Biochemist: The target is a lipopolysaccharide biosynthesis glycosyltransferase from Bacilli: MNADIAGLYQTELGNNLVAACHDQSVHYIEPLQTYIRDCLGIDPDKYVNSGVLVMNCLAMRDEGFVDKFLQLLSTYQFNSIAPDQDYLNEICSGRIKLLDPRWDAMPNDFDPEMTGPYLIHYNLSYKPWHFEEVKYGSYFWQVAKETPFYKDLQKQLAAFSDQDRKEELAKMQSMVDMVCKNLHDPQNWFHVKREIKVTL

The starting binder is a nanobody: EVQLVESGGGLVQAGGSLGLSCSASGLEVRLANHGWYRQAPGKQREFVARISMFGGTQYADTVKGRFTISRDNAKNTVYLQMNSLKPEDTAVYYCSSKIPGEKDYWGQGTLVTVSS

Where do they meet?

Structural biologist: The target offers helical residues, including Y28 and a stretch from D162 to V176, and loops around I29, F110 and F131. All three nanobody CDR loops face this site. Numbering is sequential along each chain, without an antibody scheme. All structures and binding effects here come from computer prediction, not laboratory measurement.

Biochemist: What does the binder mutant F54G/T57D do?

Structural biologist: In CDR2, F54 rests against target Y28, I29, M172, Q173 and V176, while T57 grazes target F110. The pair is predicted to be very harmful. No reliable pose emerges, plausibly because glycine gives up that hydrophobic packing, though T57D may contribute.

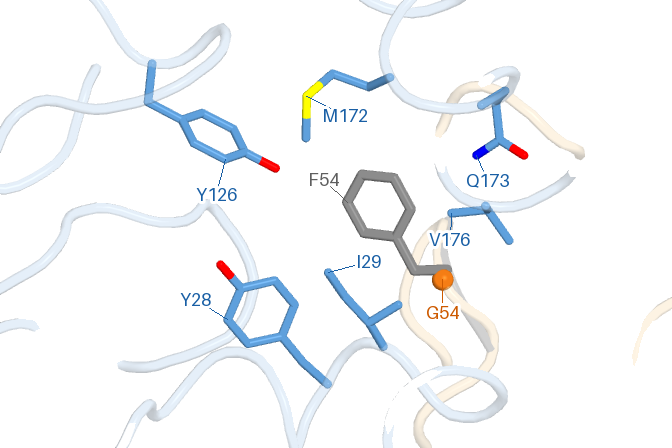
F54G overlaid on the parent pose near target Y28, I29 and M172, with the old side chain gray, the new residue orange and the target blue. These views use one predicted model apiece and draw its polar contacts as dashes; only those that persist from model to model count as bonds in the text.

Biochemist: And R30H/I51K/F54T/P100F?

Structural biologist: Besides F54, this replaces R30, whose backbone hydrogen-bonds to target Q173; I51, which brushes target F110; and P100, which contacts target D109, F131 and L169. The predicted loss is large. The binder has no convincing placement, and the four effects cannot be separated.

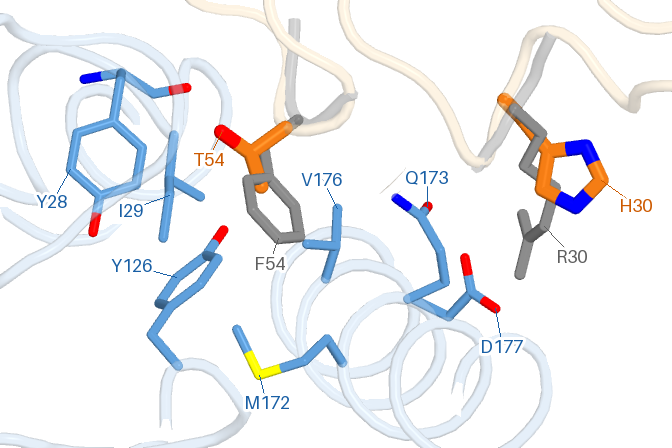
F54T and R30H overlaid on the parent pose near target Y28, M172 and Q173.

Biochemist: What about S52V?

Structural biologist: S52 in CDR2 hydrogen-bonds to the target's Y28 backbone and touches F110. Valine is predicted to be helpful and enters the parent sequence, on which further mutants are built. It loses the hydrogen bond but keeps F110, whose ring may prefer a nonpolar neighbor. Binder N33 and R50 also gain hydrogen bonds to target D109, although some packing elsewhere disappears.

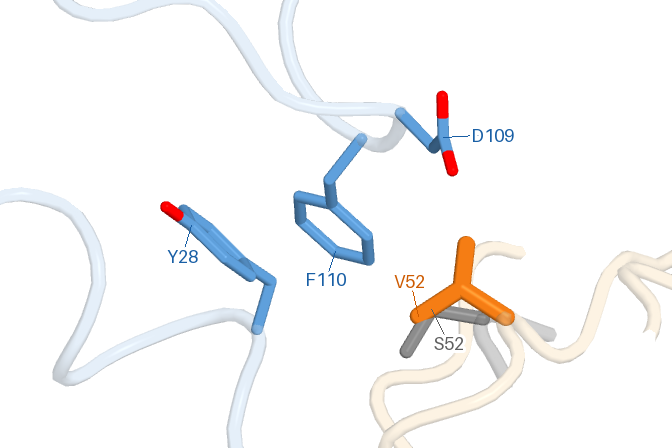
S52V beside target Y28, D109 and F110.

Biochemist: How does N33S/R50Y fare?

Structural biologist: These residues supply those bonds, N33 to target D109 and R50 to its backbone. Replacing both is predicted to destabilize the complex greatly. There is no dependable pose; perhaps serine is too short and tyrosine the wrong shape to preserve the bonds.

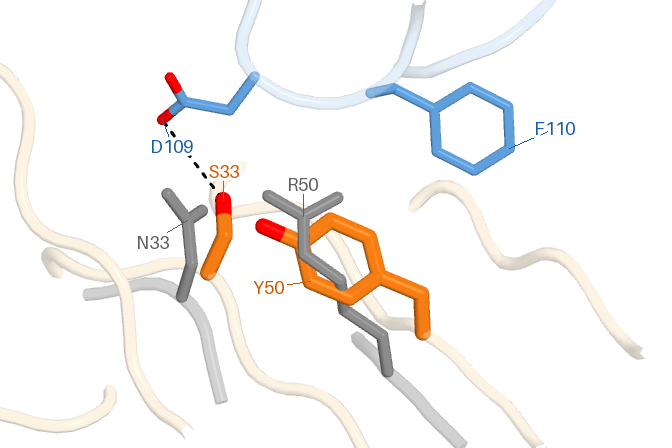
N33S and R50Y beside target D109 and F110.

Biochemist: And G55K/G56R?

Structural biologist: In CDR2, G55 skims target Y28 and E30, and G56 shares a backbone hydrogen bond with that tyrosine. This brings a large predicted loss. Placement becomes uncertain, possibly because the turn needs glycine's flexibility or lacks room for long side chains.

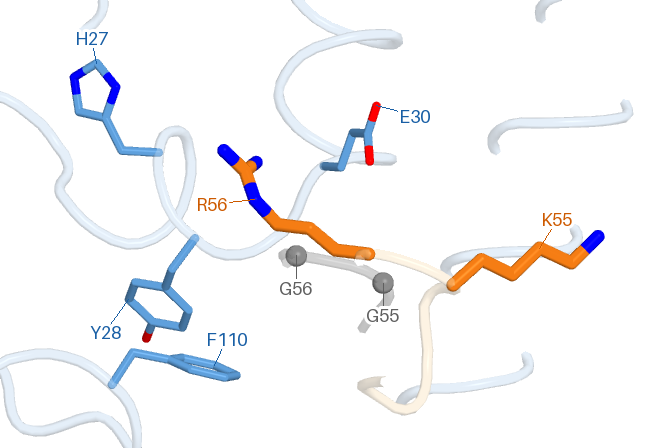
G55K and G56R near target H27, Y28 and E30.

Biochemist: What happens with R30S/P100V?

Structural biologist: R30 in CDR1 now only grazes target A170 and Q173, while P100 in CDR3 sits against target Y126, F131 and L169. The mutant is predicted to be very harmful. It has no reliable pose. I suspect the loss of proline's rigid ring, but neither mutation is isolated.

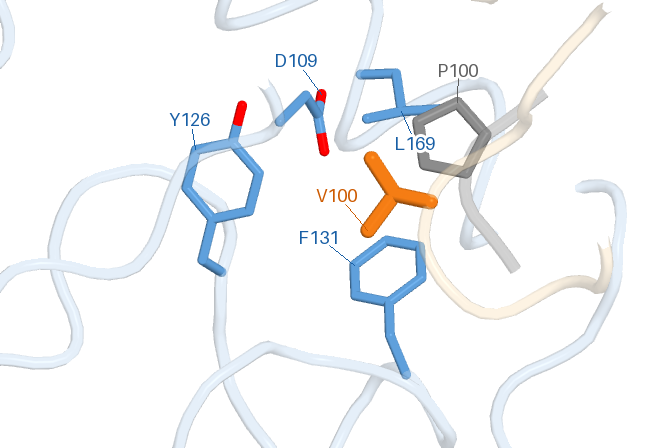
P100V near target Y126, F131 and L169.

Biochemist: What about M53F?

Structural biologist: M53 in CDR2 lies against L169 and M172 on the target helix. Phenylalanine is predicted to destabilize the complex severely. No clear binding geometry remains, suggesting that this parent sequence cannot accommodate a rigid ring in place of flexible methionine.

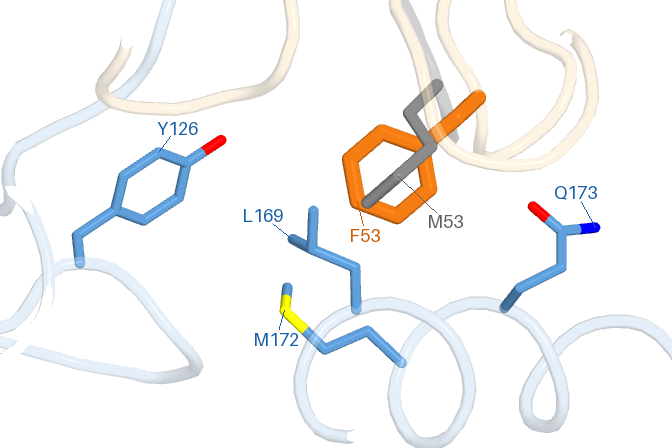
M53F beside target L169, M172 and Q173.

Biochemist: And F54L?

Structural biologist: F54 occupies the hydrophobic patch of target Y28, I29, M172 and V176, with a backbone hydrogen bond to target E30. Leucine gives a predicted gain and is carried forward. It keeps all those contacts, so they don't explain the gain; a smaller aliphatic side chain may simply fit more comfortably.

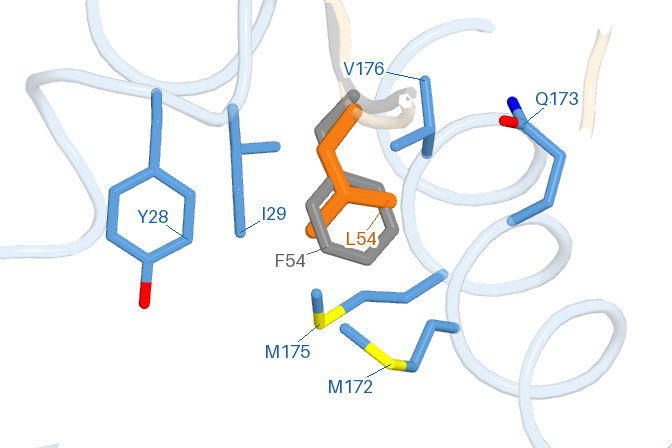
F54L among target Y28, I29, M172 and V176.

Biochemist: What does L54W do?

Structural biologist: It replaces the leucine in that same patch, at a large predicted loss. Tryptophan keeps the packing partners and adds target P31 and F110, but the backbone bond to target E30 disappears, as does binder R50's bond to target D109. Its bulk probably shifts the loop out of register.

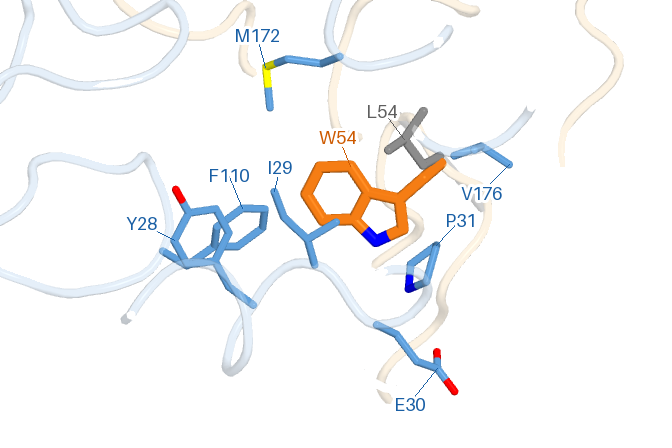
L54W, with the parent binder overlaid on the new pose, near target Y28, E30, P31 and F110.

Biochemist: How about T57I?

Structural biologist: T57 has only glancing contact with target F110. The mutation is predicted to be harmless but offers no advantage, so threonine stays. Isoleucine is similarly peripheral. Binder R50 gains packing with F110 while binder Q58 loses a hydrogen bond to its backbone, changes that may offset each other.

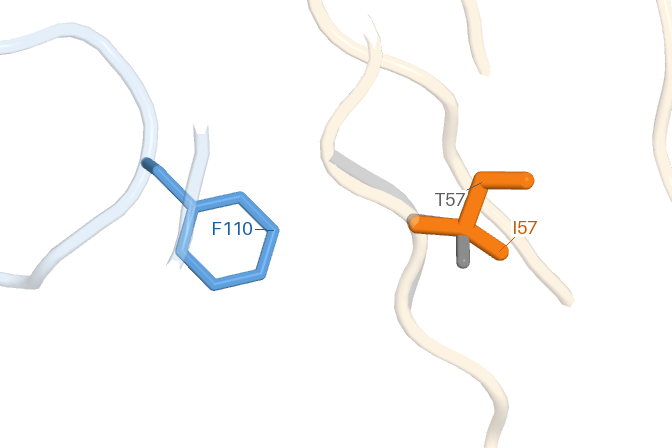
T57I beside target F110.

Biochemist: And L31P?

Structural biologist: L31 in CDR1 leans on target L169 and A170. Proline is predicted to be very harmful. The binder finds no settled pose, perhaps because proline both shortens the hydrophobic reach and constrains the loop backbone.

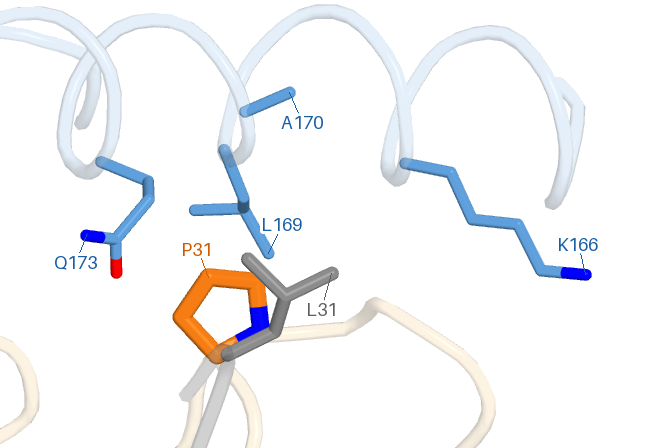
L31P near target K166, L169 and A170.

Biochemist: What about G101D/E102L?

Structural biologist: In CDR3, G101 has no consistent partner, and E102 sits near the similarly negative target D162. The pair is predicted to stabilize the complex and joins the parent sequence. D101 forms a salt bridge with target R165, touches target F131 and hydrogen-bonds to the backbones of target E132 and E133, despite E133's nearby charge. L102 rests against D162. Binder K98 gains a salt bridge to E133, while binder P100 leaves target L169. New polar anchoring and relief of repulsion could both contribute.

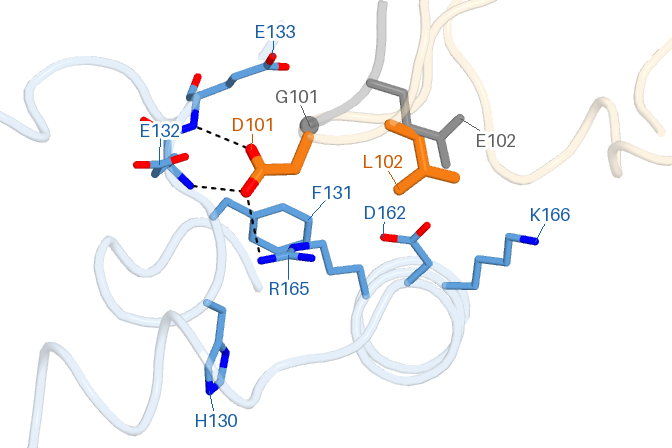
G101D and E102L near target E132, E133, D162 and R165.

Biochemist: How does V52F/P100I fare?

Structural biologist: V52 contacts target D109 and F110, and P100 contacts target F131. The result is a large predicted loss. Without a trustworthy pose, crowding at binder position 52 and an altered CDR3 shape are both possible explanations.

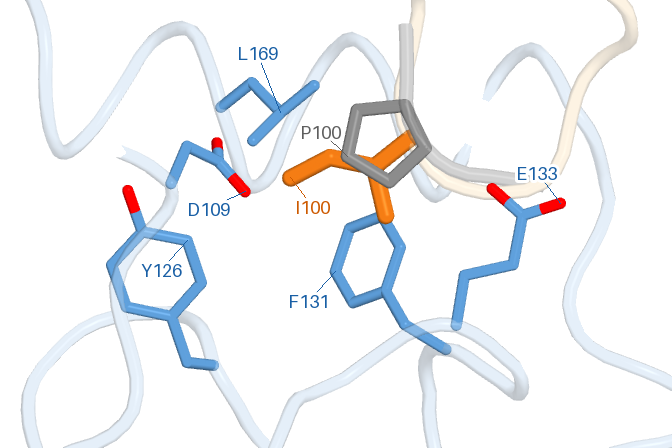
P100I overlaid on the parent pose near target Y126, F131 and L169.

Biochemist: What does M53F do in the current parent sequence?

Structural biologist: M53 still touches target L169 and M172. This time the mutation is predicted to be harmless, though it is not adopted. The ring keeps both partners. Since the earlier attempt, the binder has acquired F54L and G101D/E102L, so a smaller neighbor or firmer CDR3 anchoring may explain the tolerance.

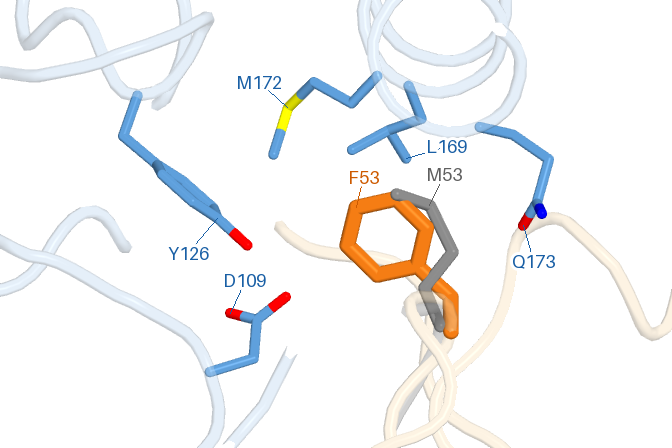
M53F near target Y126, L169 and M172.

Biochemist: And E28D/R30K/M53F/D104E?

Structural biologist: E28 in CDR1 and D104 in CDR3 lack steady partners, R30 brushes target A170 and Q173, and M53 contacts target L169 and M172. Together the mutations are predicted to be helpful, and all are kept. F53 retains methionine's partners, K30 grazes Q173, and both acidic residues remain unengaged. Binder P100 regains target L169, while binder N33 loses its hydrogen bond to target D109. These contacts don't clearly explain the gain, and no single mutation can be credited.

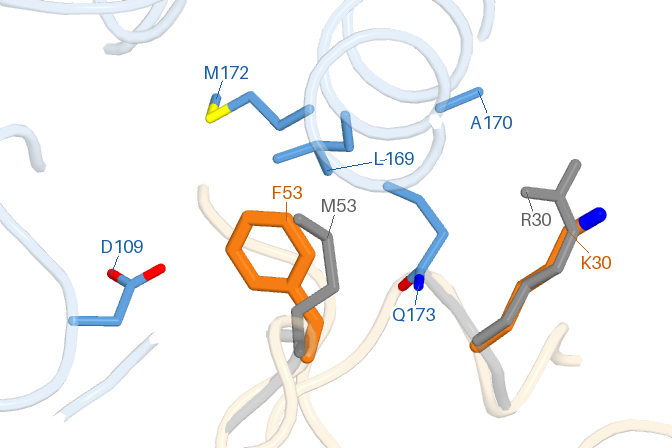
M53F and R30K near target L169, A170, M172 and Q173.

Biochemist: What about G55R?

Structural biologist: G55 lightly touches target Y28 and E30. Arginine is predicted to destabilize the complex strongly. It makes the same faint contacts, with no salt bridge to E30. Binder N33 recovers its bond to target D109, and binder P100 loses target L169. The cost may lie in backbone geometry that suits glycine.

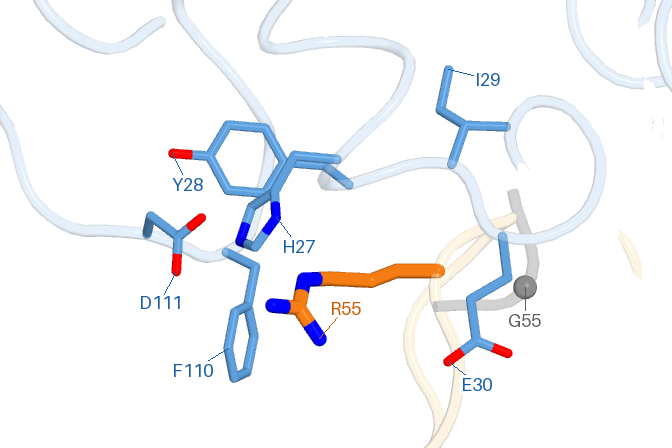
G55R near target Y28, I29 and E30.

Biochemist: Which sequence comes out best overall?

Structural biologist: The one carrying E28D/R30K/S52V/M53F/F54L/G101D/E102L/D104E, with a confidently modelled interface and a large predicted gain over the start: EVQLVESGGGLVQAGGSLGLSCSASGLDVKLANHGWYRQAPGKQREFVARIVFLGGTQYADTVKGRFTISRDNAKNTVYLQMNSLKPEDTAVYYCSSKIPDLKEYWGQGTLVTVSS

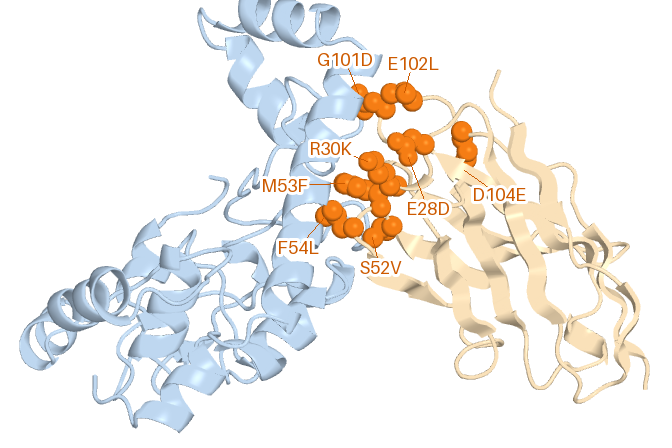
The final complex, with the target pale blue, the binder pale orange and side chains that differ from the start as orange spheres.

Biochemist: So what does this target want from a binder?

Structural biologist: The predictions favor a hydrophobic CDR2 with carefully sized side chains: valine at 52 against target F110, leucine at 54 against target Y28, I29, M172 and V176, and methionine or, in a suitable background, phenylalanine at 53. Backbone hydrogen bonds from binder 54 and 56 to target E30 and Y28 appear to align this loop. Nearby, binder L31 covers the target helix, while binder N33, R50 and Q58 engage target D109 and F110.

In CDR3, they favor proline at 100 against target F131, with aspartate at 101 facing target R165, leucine at 102 beside target D162, and lysine at 98 pairing with target E133.

They argue against tryptophan at 54, proline at 31 and arginine at 55. Mutants that shrink 54 to glycine or threonine, or replace binder P100, G56 or the N33 and R50 pair, also bring large predicted losses, although that evidence comes only from combined mutations.